Designing an antibody Fv against the NtrC receiver domain

The target is the response regulatory domain of the DNA-binding transcriptional regulator NtrC from Bradyrhizobium sp.: SILVADDDTAIRTVLNQALSRAGYEVRLTGNAATLWRWVSQGEGDLVITDVVMPDENAFDLLPRIKKMRPNLPVIVMSAQNTFMTAIRPSERGAYEYLPKPFDLKELITIVGRAL

The starting antibody Fv is: VH: EVQLQQSGTVLARPGASVKMSCEASGYTFTDYFVHWLKKRPGQGLEWIGTIFPGNGDTSYNQRFKGKAKLTAVTSTSTAYMELSSLTNEDSAVYYCTRMPFDKATLKILDYWGQGTTLTVSS VL: DIQMTQTTSSLSASLGDRVTISCRASQDINKYLTWYQQKPDGTVKLLIYYANKLHSGVPSRFSGSGSGTDYSLTISNLEQEDVANYFCQQSLREKLTFGGGTKLEIK

Here is the predicted structure of the unmutated complex.
């Protein structure tokens, strides 16, 4: 199953439909708190998350995810490389990156690689 | 040919509700978001919200929650917006426009309806 | 909220001129900027997306530029059909916001 966090409804709609049509089971949320709850309960085989969300940003959330579940793949979506520029260079290899704007082929390709 | 045909001019009294339509043709209705915009004289366009007819997902500008309700009927390829508890502030031209599903991160509005004028007067 | 400002509300120019219409965002929008043309009959057309990419079917005399908070639409070799209102839209956030528009007239 894939856990998705993005506060943009259109992006969540696109991800839900595209990933479901590709055969994946998907759970989606608009906030970081729900994503963290799912991860901490042991759910999900892959995380796809936006950098900026209304309650928490990726600088604080994603390191906690990797500390708790080091083998859980994480794909970071961003309109800019702000996450990559703010994170230490030694930590940048822990995440896959999907720059916005992206098309459906890019999405499916990166998801397949991460799993 | 892609077209979004909006319903005609509406005259309404304060406190009433109106439901306006946006009939799509020339494309697969369930593959595109429909956005609704408000235009008052001397002001820029204001985003009301969006609906994805393929599954009914909606999102609203917080200023229009409780004011606007977006629906879609796929069998007739028609999107609707209902405005409730009308006041003079609701007098405006309302546009429907579409946004491609596969390029939603760009949020471009590639085809627009002609607009529906709503006048609310006592 | 990201506010979009077009300080010039109207512009008058001659056929054949080159004009530039400006749009400013209240914060960095990383080229997520779209330009639209609304003709006097009310018809709206997409011109430029992602700051500088020309939409299919739009004449090459239209071009866009800018980054960060400052963006411009340039129209070269003005034609009579270019009489219109031009407005910008930020496309970074789900809550779309629009500039107030710049009406272009031919003198």

Numbering runs sequentially along each chain. Antibody residues carry a VH or VL label, and unlabelled residues belong to the target. All structures and binding effects here are model predictions, and experiments might show something different.

The site combines a helical face, from Thr9 to Gln17, with neighbouring loops around Asp8, Ala79 and Lys100 to Asp103. VH Phe33 and VH Phe52 lie against the helix, while CDR-H3 reaches across to Pro101 and places VH Lys107 in a salt bridge with Asp8. The light chain meets the loops. Each variant is built from and compared with the reference, the best design so far, which is initially the starting Fv.

1. The first variant changes VH Asp57 to Asn, VH Leu106 to Trp and VL Glu94 to Gln. VH Asp57 hydrogen-bonds to Thr13, VH Leu106 rests on Pro101, and VL Glu94 hydrogen-bonds to Thr9 while sitting near the like-charged Asp8. The combination is predicted to diminish binding and is dropped. VL Gln94 keeps the Thr9 bonds, VH Trp106 gains one to Asp103, and VH Lys103 forms a salt bridge there too. However, VH Asn57 only grazes Thr13, and that lost bond may be part of the cost.

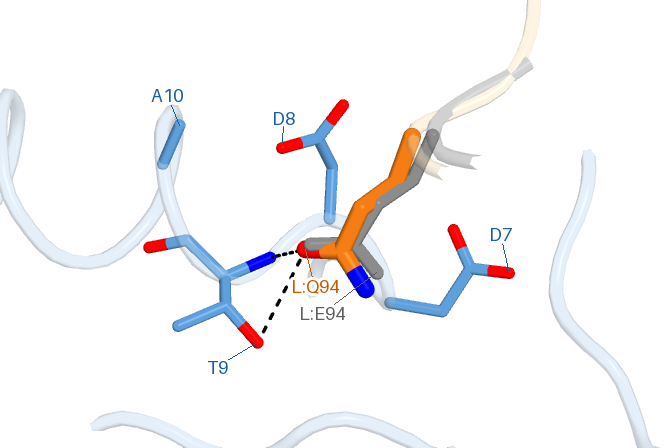
VL Glu94 to Gln beside Asp8 and Thr9, with the old side chain gray, the new one orange and target residues blue. The close-ups each come from a single predicted structure, whose polar contacts are dashed; the description keeps to bonds found in a majority of the models.

2. VH Phe52, which lies against Thr13 and Gln17, goes to Leu, and VH Thr105, nestled among Ile11, Lys100, Pro101 and Phe102, goes to Tyr. Predicted binding is diminished. VH Leu52 hardly reaches the helix, and VH Tyr105 bonds to the Phe102 backbone but gives up Ile11 and Lys100. Leucine may be too short for one spot and tyrosine too bulky for the other.

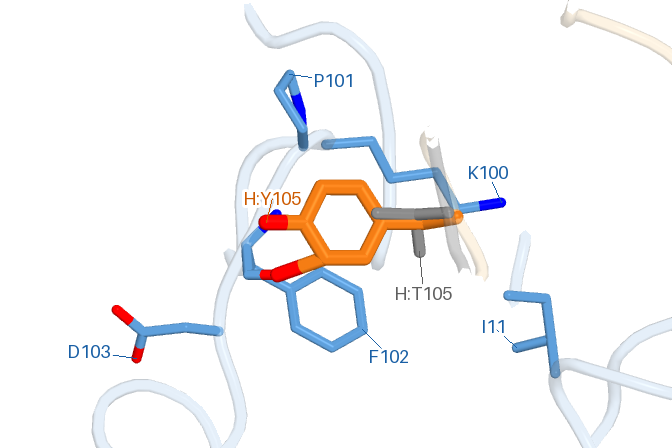
VH Thr105 to Tyr, with Ile11 and Lys100 through Asp103.

3. VL Tyr32 becomes Phe and VL Tyr50 becomes Glu. Both tyrosines touch Pro101, and VL Tyr32 also contacts Ala79 and hydrogen-bonds to the Lys100 backbone. This pair is predicted to boost binding and becomes the reference. VL Phe32 trades the hydrogen bond for packing against Lys100, VL Glu50 stays on Pro101, and VH Thr105 gains a bond to the Phe102 backbone. The loop may settle more snugly against the antibody, though neither change can be credited alone.

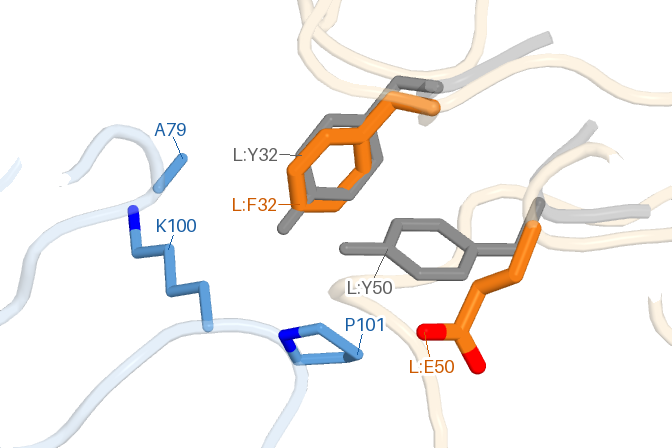
VL Tyr32 to Phe and VL Tyr50 to Glu, near Ala79, Lys100 and Pro101.

4. Next come VL Asp28 to Ser, VL Glu50 to Gln and VL Leu92 to Phe. VL Asp28 and VL Leu92 only brush Gln80 and Ala79, respectively, while VL Glu50 meets Pro101. Together the changes are predicted to diminish binding. VL Phe92 now lies against Ala79 and Gln80, VL Gln50 keeps Pro101, and VL Ser28 makes no lasting contact. The contacts do not explain the decline.

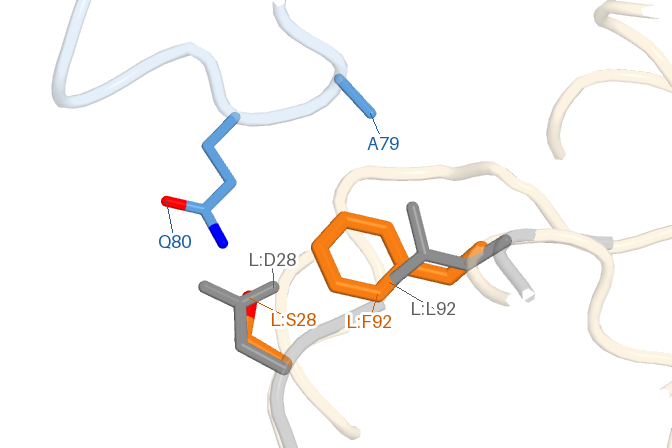
VL Leu92 to Phe and VL Asp28 to Ser, beside Ala79 and Gln80.

5. This variant takes VH Phe33 to Lys, VH Leu106 to Phe and VL Phe32 back to Tyr. VH Phe33 covers Ala10, Thr13 and Val14, and the other two flank Pro101. Binding is predicted to diminish sharply, and the Fv can no longer be placed reliably on the target. Since the starting Fv accommodates VL Tyr32, a likelier culprit is the lysine, which would put a charge against a largely nonpolar patch.

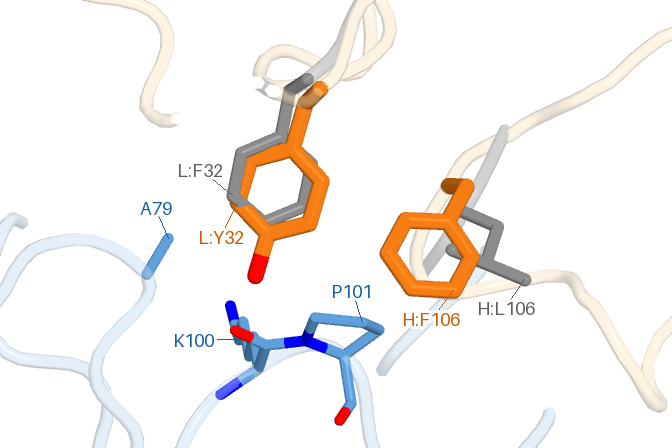
VL Phe32 to Tyr and VH Leu106 to Phe, laid onto the reference pose near Ala79, Lys100 and Pro101.

6. VH Lys103 goes to Ala, VL Asp28 to Thr and VL Phe32 to Ala. Of these, only VL Phe32 is firmly engaged, with Ala79, Lys100 and Pro101. The result is greatly diminished predicted binding. None of the new residues holds a steady contact, and VH Asp102 loses its packing against Leu104. Removing the ring probably leaves a gap that a new contact between VL Leu92 and Ala79 cannot fill.

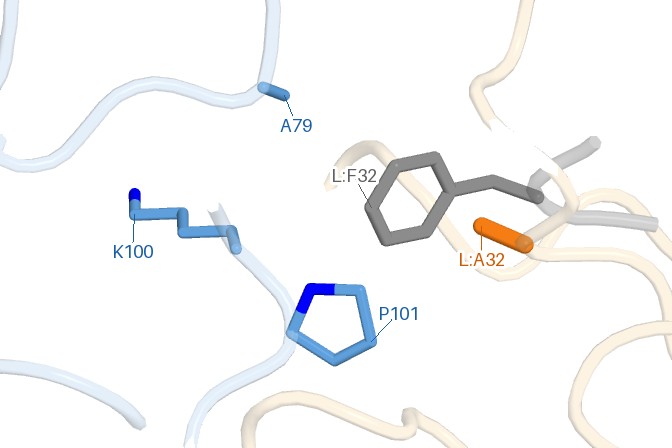
VL Phe32 to Ala, facing Ala79, Lys100 and Pro101.

7. VH Phe101, which contacts Val14, Gln17 and Leu104, changes to Tyr, while VL Phe32, between Ala79 and Pro101, changes to Leu. The variant is predicted to diminish binding. VH Tyr101 keeps the same partners, but VL Leu32 merely skims Ala79 and Pro101. Hydrophobicity alone seems insufficient here without the reach and flat face of a ring.

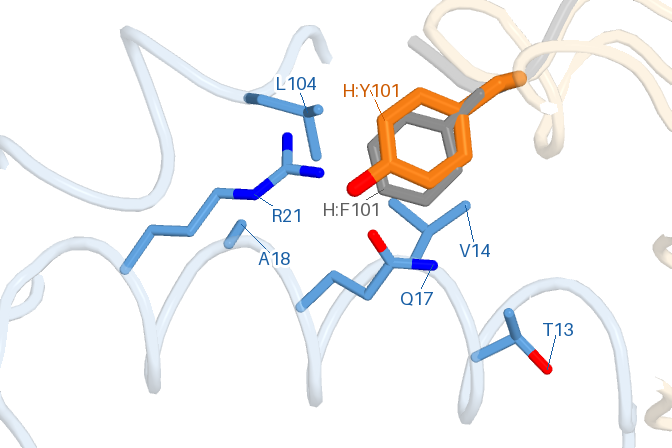
VH Phe101 to Tyr, with Val14, Gln17, Leu104 and their neighbours.

8. Here VH Phe33, on the helix, becomes Gln, and VL Phe32, against Ala79, Lys100 and Pro101, becomes Trp. The pair is predicted to diminish binding severely, leaving no dependable binding arrangement. Glutamine may cover the helix poorly, tryptophan may crowd the loops, or both.

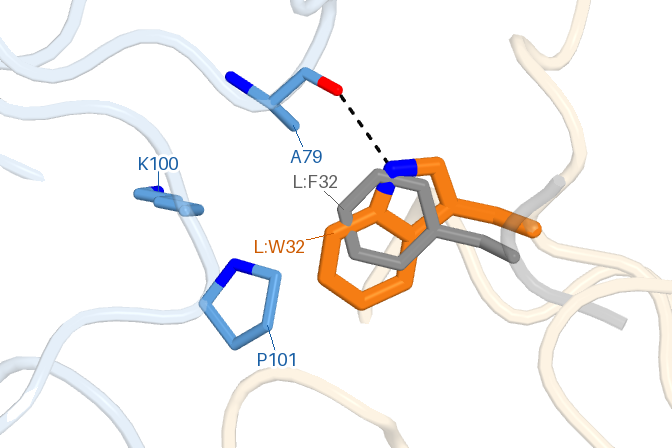
VL Phe32 to Trp, near Ala79, Lys100 and Pro101.

9. VL Asn30 goes to His and VL Phe32 to Asp. The asparagine hydrogen-bonds to the Ala79 backbone, next to the ring's contacts with Ala79, Lys100 and Pro101. Again, predicted binding is much diminished. VL His30 sits at the fringe of Ala79 and Thr82, and VL Asp32 disengages. A short carboxylate is probably a poor substitute for a ring against proline, even with Lys100 nearby.

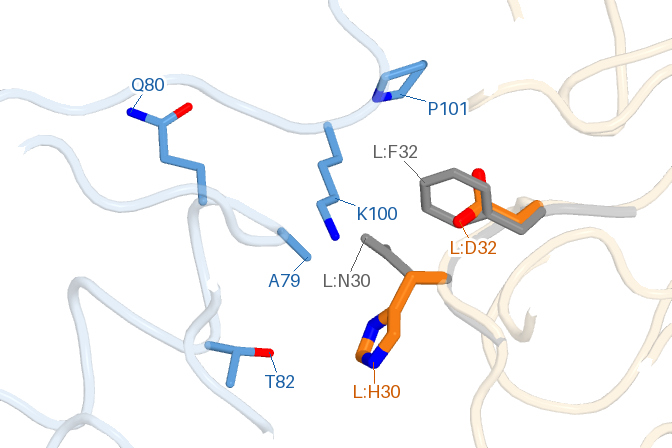
VL Phe32 to Asp and VL Asn30 to His, with Ala79, Gln80, Thr82, Lys100 and Pro101.

10. VL Glu94 alone changes to Tyr. The glutamate lies against Asp8 and Thr9 and bonds to the Thr9 backbone. The change is predicted to diminish binding. VL Tyr94 contacts Asp7 and Asp8 but lets go of Thr9. Removing the like charge is thus not enough, and a bulky ring may fit badly at this polar edge.

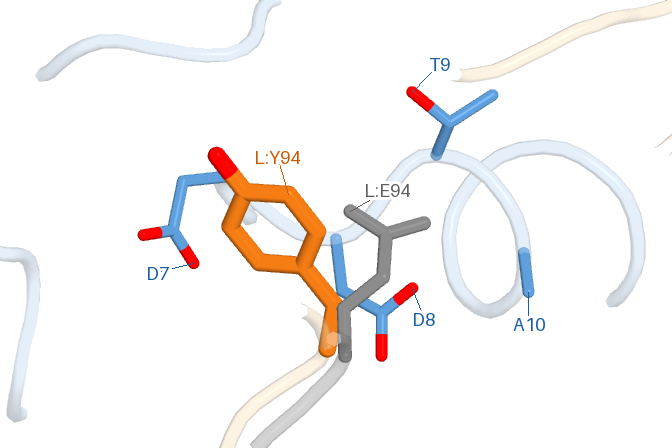
VL Glu94 to Tyr, beside Asp7 through Ala10.

11. VH Phe33, over Ala10, Thr13 and Val14, goes to Trp. This single change is predicted to diminish binding substantially. The indole gains Thr9 but loses Val14, and VH Phe101 comes away from Leu104. The larger ring appears to shift how the heavy chain sits on the helix, so size matters here as well as aromatic character.

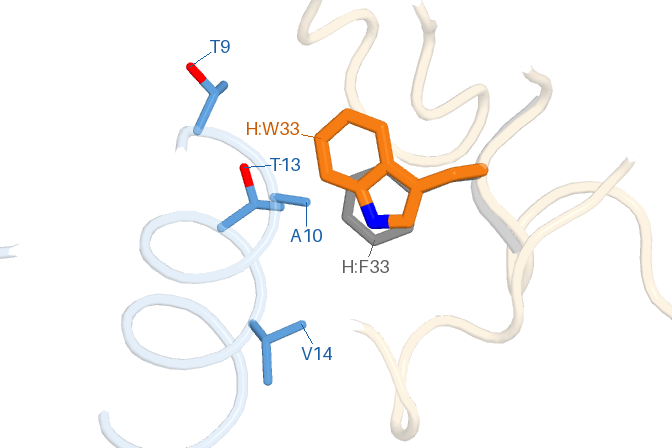
VH Phe33 to Trp, against Thr9, Ala10, Thr13 and Val14.

12. VH Leu106, whose partner is Pro101, becomes Tyr. The substitution is predicted to boost binding and is carried into the reference. VH Tyr106 spans Pro101 and Phe102 and hydrogen-bonds to Asp103, which also gains a salt bridge from VH Lys103. A ring with a polar tip seems well matched to a proline followed closely by an acid. Tryptophan makes similar contacts in variant 1, where the accompanying changes may mask any benefit.

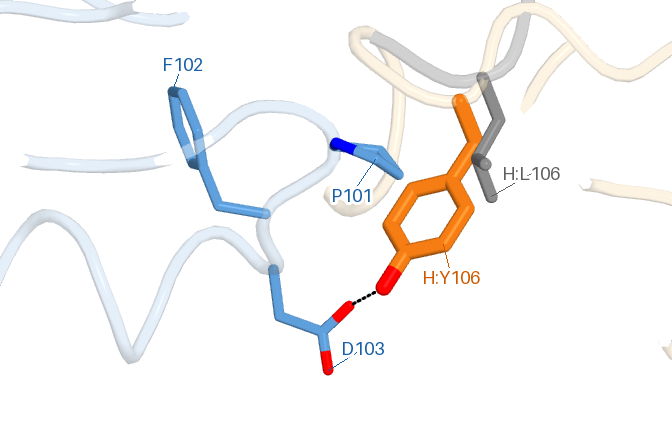
VH Leu106 to Tyr, alongside Pro101, Phe102 and Asp103.

13. This variant combines VH Phe101 to Ala, VH Ala104 to Val and VL Glu94 to Asp. VH Phe101 contacts Val14, Gln17 and Leu104, VH Ala104 just reaches Val14, and VL Glu94 lies by Asp8, bonding to the backbone of Thr9 and Ala10. A boost in binding is predicted, and all three changes enter the reference. VH Ala101 largely withdraws, while VH Val104 fits against Ala10, Ile11 and Val14. VL Asp94 loses the backbone bonds and stays near Asp8. The valine's nonpolar packing plausibly outweighs these losses, but it is not tested alone.

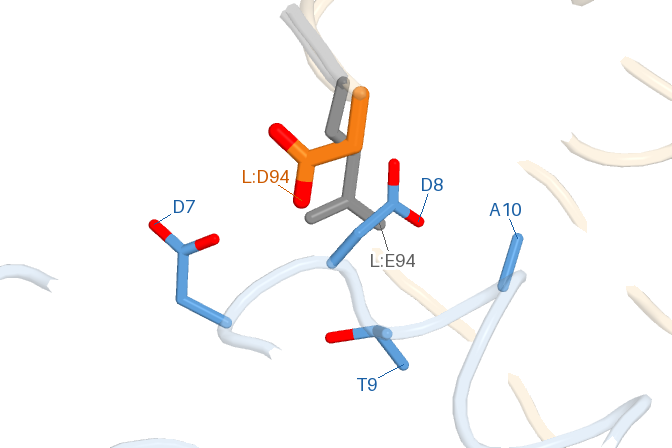
VL Glu94 to Asp, beside Asp7 through Ala10.

14. VH Asn55, at the margin of Thr13, goes to Ile, and VL Asp94, next to Asp8, goes to Asn. Predicted binding is essentially unchanged, so the reference stands. VH Ile55 picks up Gln17 and VL Asn94 touches Asp8 without the like charge, but VH Phe33 loses Thr13. The effects may cancel, or each may be small.

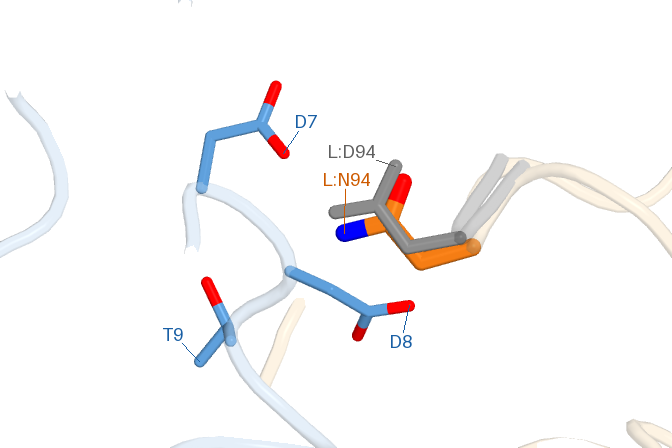
VL Asp94 to Asn, near Asp7, Asp8 and Thr9.

15. VH Asn55, with its glancing contact to Thr13, becomes Leu, and VH Lys107, the salt-bridge partner of Asp8, becomes Ile. These changes are predicted to diminish binding drastically, and the position of the Fv becomes uncertain. Because the similar isoleucine appears tolerated at VH position 55, loss of the lysine is the likelier cause. It would leave Asp8 without its countercharge, close to VL Asp94.

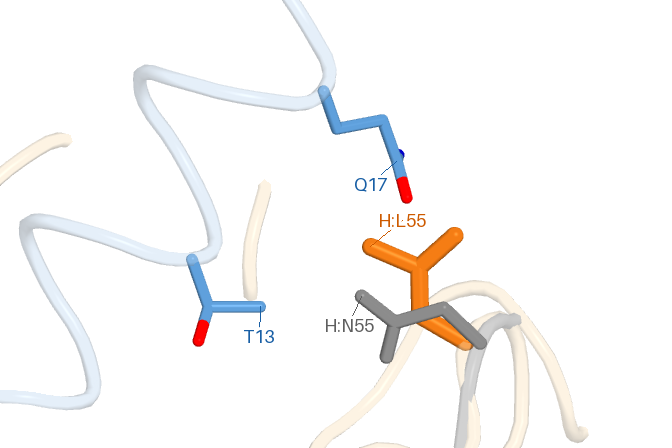
VH Asn55 to Leu, near Thr13 and Gln17.

16. VL Asn30, hydrogen-bonded to the Ala79 backbone, changes to Ser. Binding is predicted to stay about the same, and the reference is kept. VL Ser30 gives up that bond and rests against Gln80, suggesting that either small polar residue can serve.

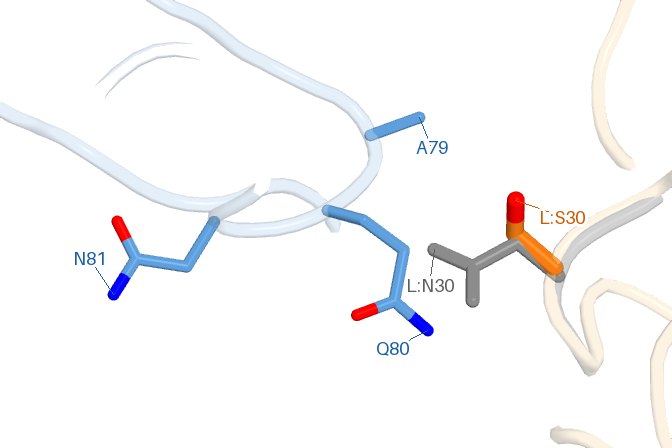
VL Asn30 to Ser, beside Ala79, Gln80 and Asn81.

17. VH Asp102, whose backbone hydrogen-bonds to that of Leu104, goes to Arg. The charge reversal is predicted to diminish binding markedly. VH Arg102 keeps the backbone bond and forms a salt bridge with Asp103, but VH Tyr106 loses its bond to that same residue. Arginine may be competing for an acid that is already well served, while adding positive charge beside VH Lys103.

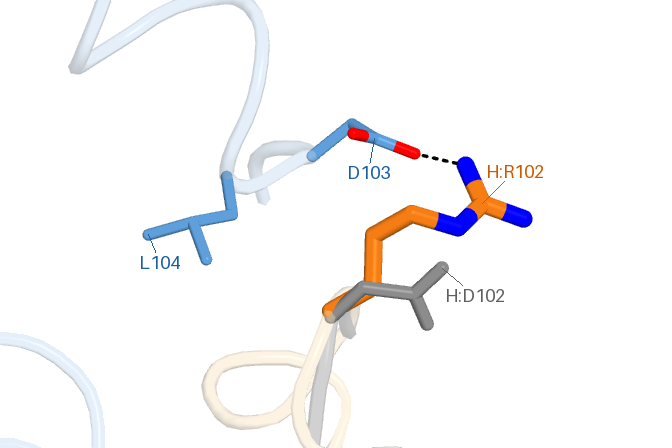
VH Asp102 to Arg, with Asp103 and Leu104.

The best design overall is variant 13, with a confidently modelled interface and far better predicted binding than the start. It carries VH Ala101, VH Val104, VH Tyr106, VL Phe32, VL Glu50 and VL Asp94.

Its sequence is: VH: EVQLQQSGTVLARPGASVKMSCEASGYTFTDYFVHWLKKRPGQGLEWIGTIFPGNGDTSYNQRFKGKAKLTAVTSTSTAYMELSSLTNEDSAVYYCTRMPADKVTYKILDYWGQGTTLTVSS VL: DIQMTQTTSSLSASLGDRVTISCRASQDINKFLTWYQQKPDGTVKLLIYEANKLHSGVPSRFSGSGSGTDYSLTISNLEQEDVANYFCQQSLRDKLTFGGGTKLEIK

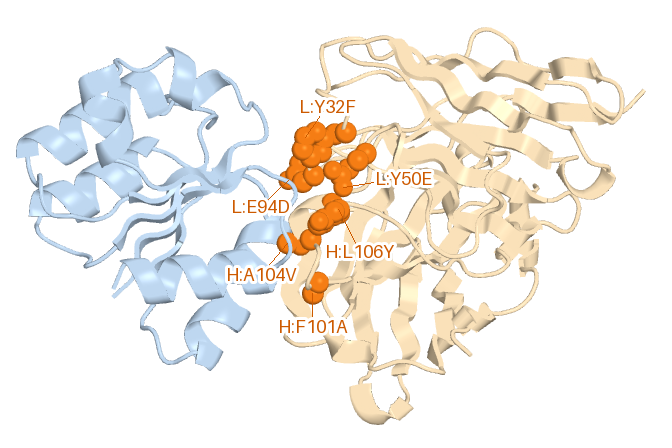
The whole final complex, with the target pale blue, the Fv pale orange and side chains that differ from the start as orange spheres.

On the helix, the predictions favor closely fitted nonpolar side chains: phenylalanine at VH 33 over Ala10, Thr13 and Val14, and, in the best combination, valine at VH 104 with alanine at VH 101. VH Phe52 and VH Asp57 complete that face. Around Pro101 they favor phenylalanine at VL 32, a compact threonine at VH 105, and tyrosine at VH 106 reaching to Asp103. The acids Asp8 and Asp103 are paired with VH Lys107 and VH Lys103, and small polar residues seem adequate at VL 30 and VL 94.

The predictions argue against tryptophan at VH 33, tyrosine at VL 94 and arginine at VH 102. Less directly, since these come with other changes, they also disfavor polar residues at VH 33, losing the ring at VL 32 and removing the charge at VH 107. An added contact or salt bridge appears most useful when it leaves the neighbouring interactions intact.